# A helical minibinder against Callevirus cpn10

The binder covered a surface of the Callevirus chaperonin cpn10 built mainly from strands and loops, where a patch of hydrophobic side chains was bordered by charged ones.

Target sequence: MSKTKTICIMKDFIGVGLKIGDKVGFVVPRYRTLKEGTILKLGNKMATIGYPDSKGKEVKVTRYYSQVVFVGSATK

Starting binder, 82 residues: SWEMLLRRVKRAMRPATDIYMEALEASSKREKSEVKRMARENIRTLKALRRMVERMNHPEKEETLNEIDLHIKVMRIIVNNL

Predicted complex (target, then binder):
């Protein structure tokens, strides 16, 4: 199995490659629960994730890649 | 009642969050084994609650099912990959 050309270098805590539009699980400390959000931006060390808060307002957070888990692909 | 069931669901989600946070830090085989054991137990609880939610007829049903499914999915990822 080859790793040549590394398809994705931005990986979740178990090594699953991430891309913009992916759905990820992460912790929201305020709610002490896991939330699902969408990758909006892939930075060098951190992803920017968008998710709706309890009032439905879009909120953006940043998380280290080791702090997220892939849970689904972009629907498009 | 819906409010009581939702409260039980949310109460089961707190341990799932704690388990996930432990999984991020687990390094030894013993630590990983313990996290996976807790994750399996949490999955059983969440599945039971999921069946109860499925039988309810309430506007928030689908959102609640989606939240439960997210937590189960993350717990399964831990069990299978840690």
């Amino acid at each position: 199995m080859s790793k040549t050309k590394t398809i994705c270098i931005m990986k979740d805590f178990i090594g699953v490659g991430l891309k913009i539009g992916d759905k990820v699980g992460f912790v929201v400390p305020r709610y002490r629960t896991l939330k699902e959000g969408t990758i909006l931006k892939l930075g060098n060390k951190m992803a920017t994730i968008g998710y709706p808060d309890s009032k439905g307002k879009e909120v953006k957070v940043t998380r280290y890649y080791s702090q997220v888990v892939f849970v689904g692909s972009a629907t498009k | 009642s819906w409010e009581m069931l939702l409260r039980r669901v949310k109460r089961a989600m707190r341990p799932a969050t704690d388990i996930y946070m432990e999984a991020l830090e687990a390094s030894s085989k013993r630590e990983k084994s313990e996290v996976k054991r807790m994750a399996r137990e949490n999955i059983r609880t969440l599945k039971a609650l999921r069946r109860m939610v499925e039988r309810m007829n309430h506007p928030e049903k689908e959102e609640t099912l989606n939240e439960i499914d997210l937590h189960i999915k993350v717990m399964r990822i831990i069990v299978n990959n840690l």

The patch comprised target F13, I14, V27, L34, V69 and V71, with R32, K35 and E36 at its border. The binder met it with helices 1 and 3. All structures and binding outcomes here were computed predictions, and none was measured experimentally. Each round mutated the best design so far, called the baseline, and mutations were carried forward only where stated.

## Helix 1 and its partners on helix 3

Round 1 tried R14Q, which ranked about level with the baseline. On helix 1, R14 had rested against target R32, bringing like charges together, whereas glutamine made no lasting contact. Any relief from repulsion may have been offset by the loss of binder T17's hydrogen bonds to the target backbone.

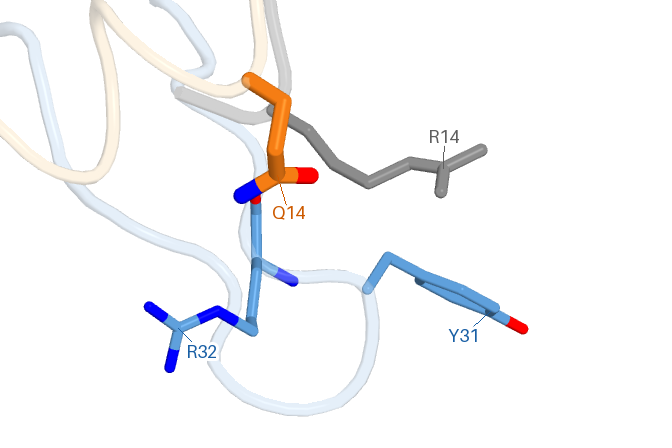
R14Q near target Y31 and R32, with the old side chain in gray, the new one in orange and target residues in blue. In every panel, a dashed line is a polar contact in that particular model; the description keeps to bonds found in a majority of the models.

In round 2, L24T+H71I ranked worse. Position 24 still touched target F13, and position 71, on helix 3, still touched target L34, but binder T17 and L70 lost contacts. Threonine may have offered the aromatic ring a poorer partner, although neither mutation was tested alone.

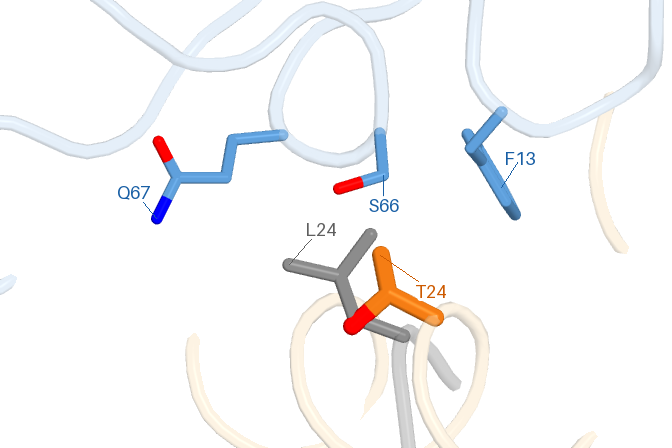
L24T beside target F13, S66 and Q67.

Y20V+E67L, in round 3, was expected to be a far weaker binder. Y20 had spanned target F13, V27, L34 and V69 and hydrogen-bonded to the Q67 backbone, while valine reached only V27 and L34. On helix 3, leucine gave up E67's salt bridge to target K35. Either loss could have mattered.

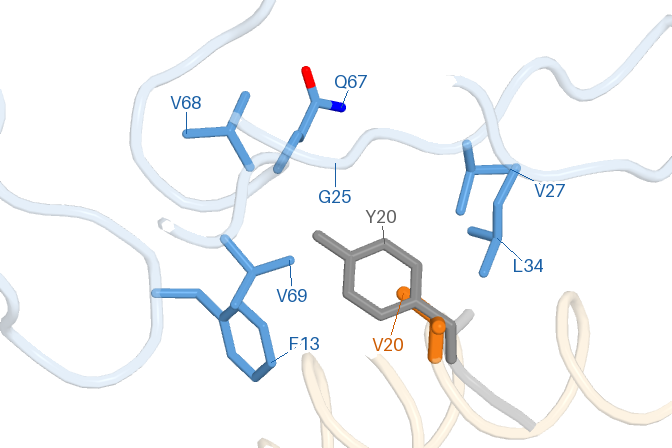
Y20V among target F13, V27, L34, Q67 and V69.

Round 4, M21L, left the ranking essentially unchanged. Both side chains lay against target V27, suggesting that either hydrophobic residue could serve there.

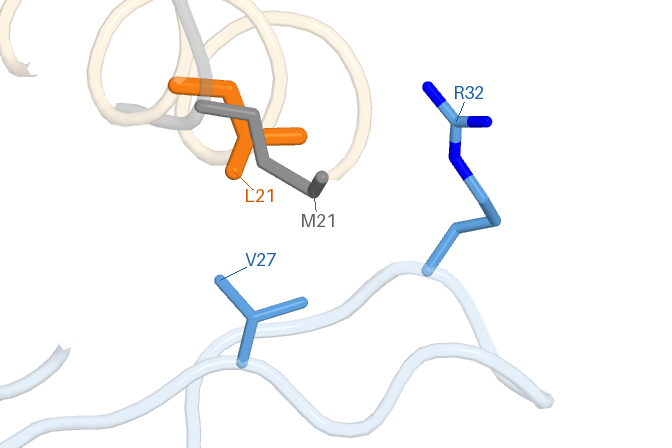
M21L next to target V27 and R32.

## Along the target strand from R32 to E36

Round 5 introduced L70D and ranked far worse. From helix 3, leucine had nestled against target L34, K35, E36 and V71. The mutant could not be placed reliably, so its contacts were unknown, but a carboxylate probably suited neither the hydrophobic residues nor the acidic E36.

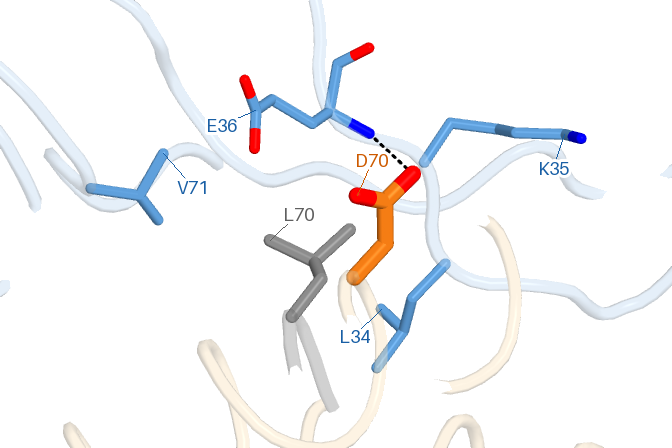
L70D with target L34, K35, E36 and V71.

D18G+H71W followed in round 6, and was predicted to bind far more weakly. D18 had formed a salt bridge with target R32, and H71 had leaned on target L34. No dependable binding arrangement emerged. Glycine removed a charge and may have loosened helix 1, while tryptophan may have been too bulky.

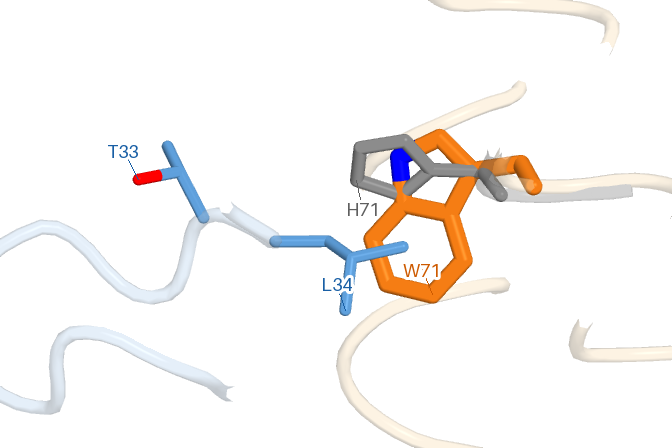
H71W beside target T33 and L34.

## Around target F13 and V27

In round 7, A23E ranked worse. This helix 1 alanine had only grazed target F13, and glutamate found no stable partner. Binder T17 lost its backbone hydrogen bonds and V74 left target V69, so a charge beside the hydrophobic patch may have shifted the fit.

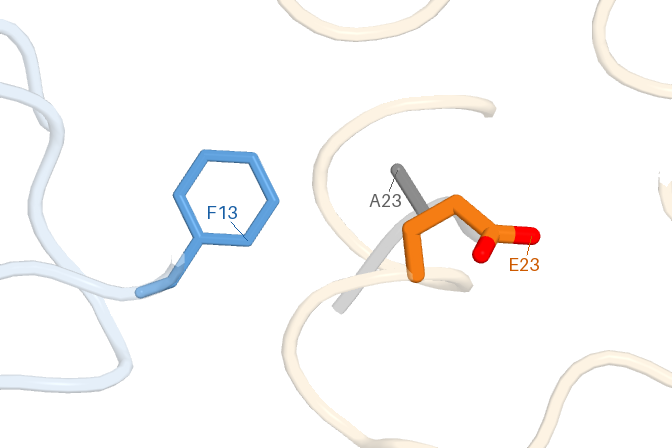
A23E near target F13.

Round 8 tested Y20F, which was expected to be a stronger binder and became the baseline. Removing the hydroxyl cost the hydrogen bond to target Q67, but the ring kept F13, V27, L34 and V69 and added F26. Binder M21 also reached target R32. A wholly nonpolar ring apparently suited this patch better.

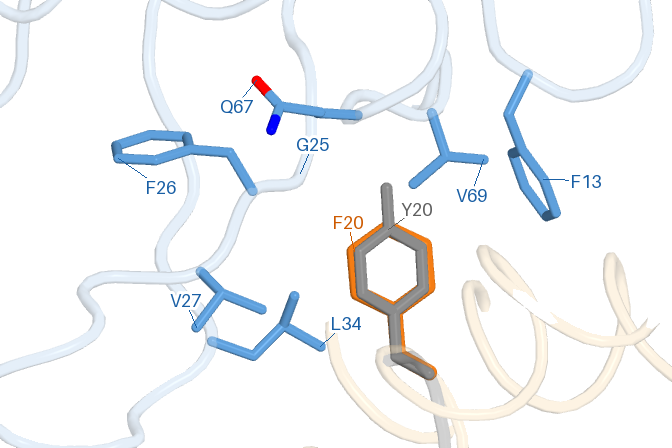
Y20F among target F13, F26, V27, L34, Q67 and V69.

L24A+L70A ranked worse in round 9. L24, which by then touched target F13 and Q67, kept only F13 as alanine, and A70 had no persistent contact. The larger loss of packing was at position 70, though the pair did not separate the two effects.

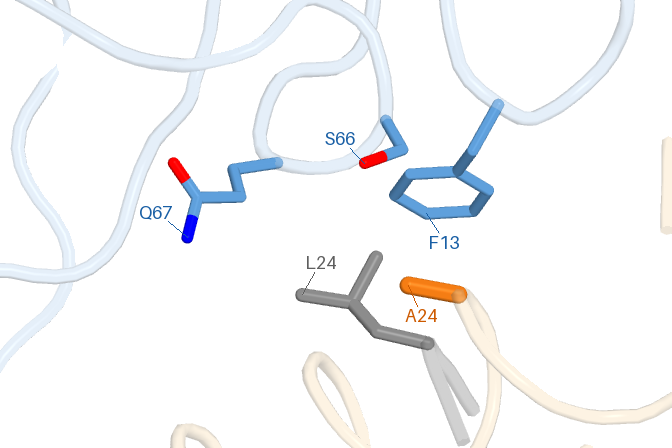
L24A facing target F13, S66 and Q67.

With I78Y, round 10 ranked far worse. On helix 3, isoleucine had just brushed target F13. Tyrosine pressed against it, while binder F20 lost its own contact with F13. The added ring may have displaced a more valuable interaction.

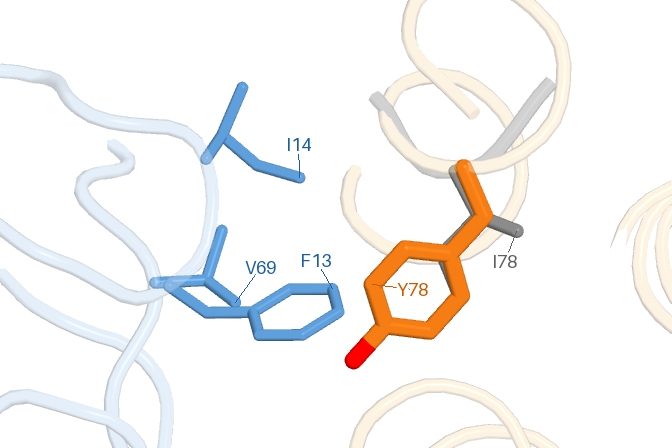
I78Y near target F13, I14 and V69.

Round 11 combined M21L+N42A, ranked better, and was carried forward with Y20F. L21 kept target V27 but let go of R32, and position 42, on helix 2, had no regular target contact before or after. Elsewhere, binder F20 gained target V68, and binder H71 formed hydrogen bonds to target T33 and the L34 backbone. M21L alone had been neutral, but that was before Y20F, so neither mutation could be given the credit.

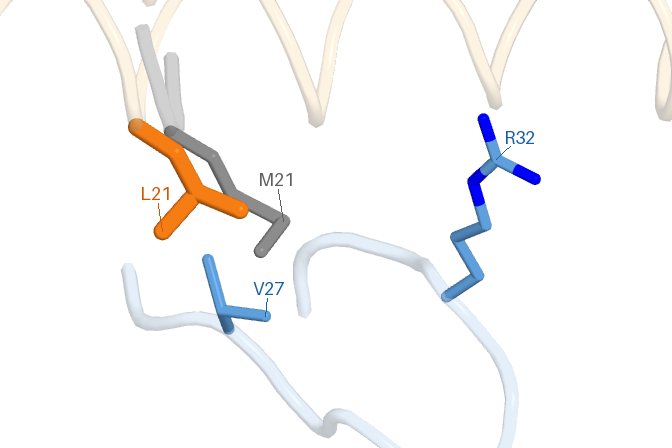
M21L alongside target V27 and R32.

In round 12, L21K+L24Y was expected to be a weaker binder. Lysine still lay on target V27, and tyrosine extended from target F13 to S66 and Q67. The wider contact did not pay off, perhaps because lysine put a charge on a hydrophobic site near target R32, which binder R14 now also approached.

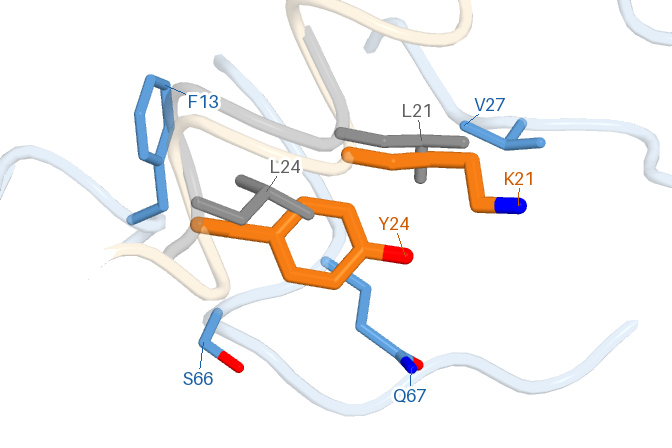
L21K+L24Y with target F13, V27, S66 and Q67.

## The contact face of helix 3

H71M+I77H, in round 13, ranked far worse. Methionine could not reproduce H71's hydrogen bonds to target T33 and L34, and histidine put a polar ring where I77 had covered target V69. The modelled complex was too uncertain to show which change mattered.

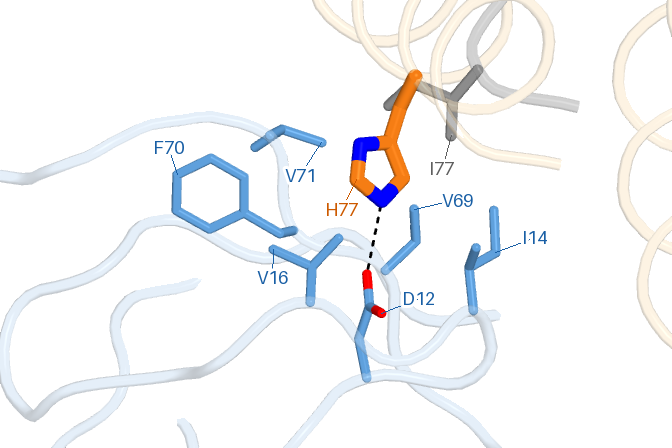
I77H near target I14, V69, F70 and V71.

Round 14 tried L70K, giving a far weaker predicted binder. Of leucine's partners, target L34, K35, E36 and V71, lysine kept only E36. Binder K73 gained a salt bridge to that glutamate, but binder E67 lost its salt bridge and H71 its hydrogen bonds. Together with the aspartate and alanine variants, this pointed to a need for hydrophobic bulk at position 70.

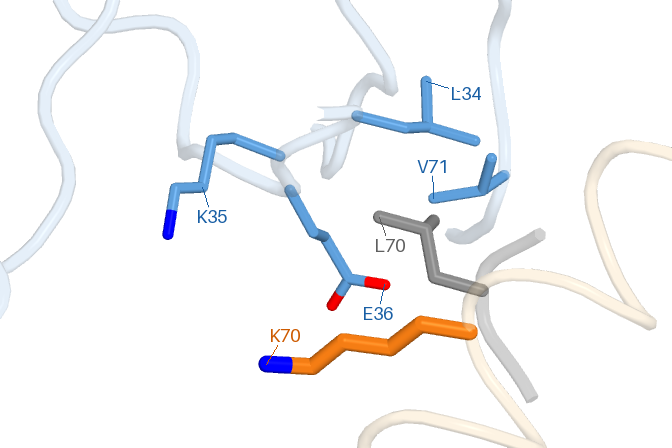
L70K beside target L34, K35, E36 and V71.

For round 15, E3M+E67M ranked worse. Position 3, on helix 1, had no settled target contact in either form. M67 lost the salt bridge to target K35 and found no replacement. That loss was a plausible cause, as in round 3, but E67 was never mutated alone.

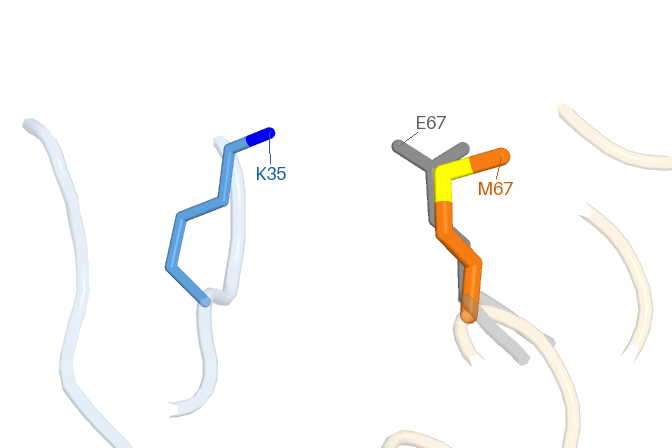
E67M opposite target K35.

## Binder T17 and the helix behind the interface

T17S+I78V made no appreciable difference to the ranking in round 16. Threonine had contacted target V27, R32 and T33 and hydrogen-bonded to the L34 backbone. Serine kept T33 and bonded to the R32 backbone instead, so a small hydroxyl residue seemed sufficient. V78, like isoleucine, only skimmed target F13.

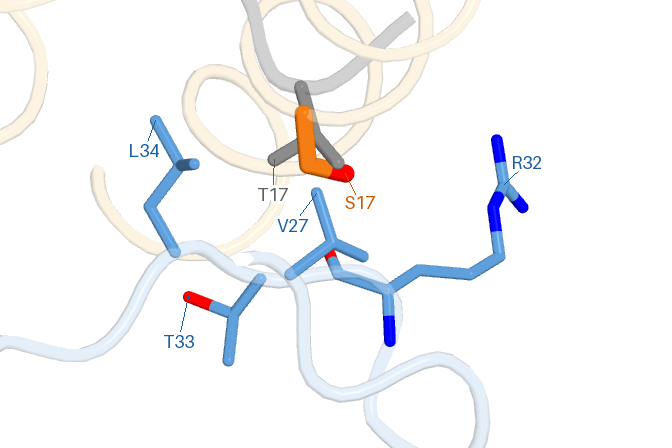
T17S among target V27, R32, T33 and L34.

In round 17, T17E ranked far worse. Glutamate lay along target R32, T33 and L34 and kept a hydrogen bond to the L34 backbone, but left V27. Binder E67's salt bridge and H71's hydrogen bonds disappeared, suggesting that the longer, charged side chain disturbed how helix 3 met the same strand.

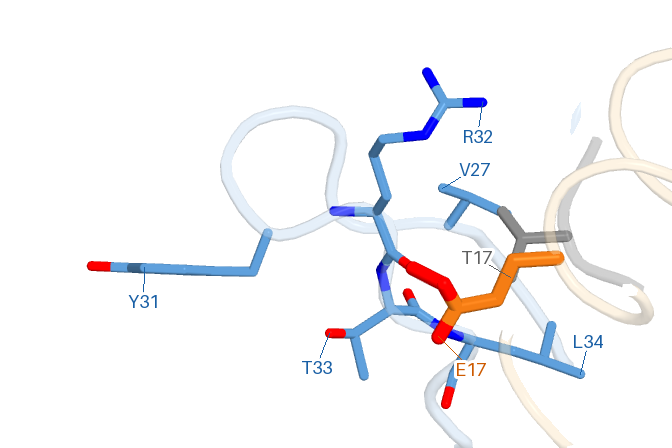
T17E with target V27, Y31, R32, T33 and L34.

Round 18, E34D on the binder's helix 2, was expected to weaken binding. Neither residue engaged the target consistently. Binder T17's hydrogen bond to target L34 and H71's to T33 were lost, but the contacts did not explain how the mutation acted from that distance.

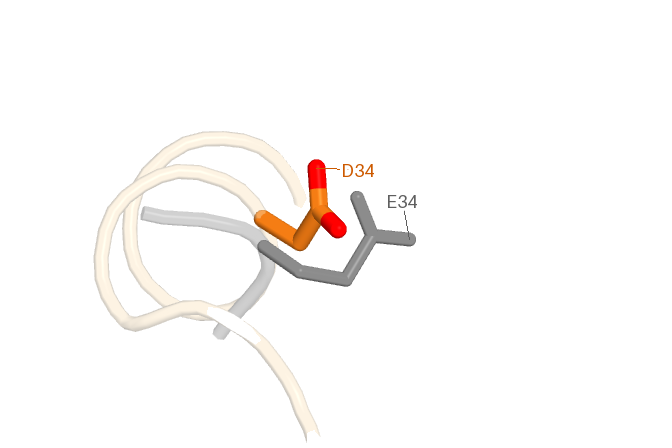
E34D on the binder, with no target residue close enough to be drawn.

## The whole interface

The best design was Y20F+M21L+N42A, from round 11. It ranked far better than the start, and its interface was predicted with confidence.

Final binder: SWEMLLRRVKRAMRPATDIFLEALEASSKREKSEVKRMAREAIRTLKALRRMVERMNHPEKEETLNEIDLHIKVMRIIVNNL

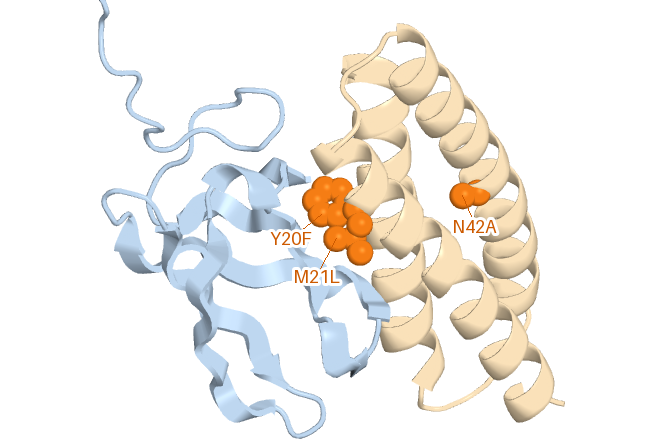
The final complex, with the target in pale blue, the binder in pale orange and the side chains of Y20F, M21L and N42A as orange spheres.

The predictions favored a hydrophobic center, with phenylalanine at binder position 20 over target F13, V27, L34, V68 and V69, and leucine at 70 against target L34, K35, E36 and V71. Binder L21, L24, V74 and I77 filled in around them.

At the border, they favored a small hydroxyl residue at binder position 17, within reach of the target backbone. The best design also kept H71 for hydrogen bonds to target T33 and L34, and acids at 18 and 67 opposite target R32 and K35, although the evidence for these came only from paired mutations.

The predictions argued against a charge at binder position 70, glutamate at 17 or 23, and a large ring at 78 and, less certainly, against shrinking 20, 24 or 70. Added contacts alone did not ensure a better rank, and even a conservative change on helix 2 could lower it.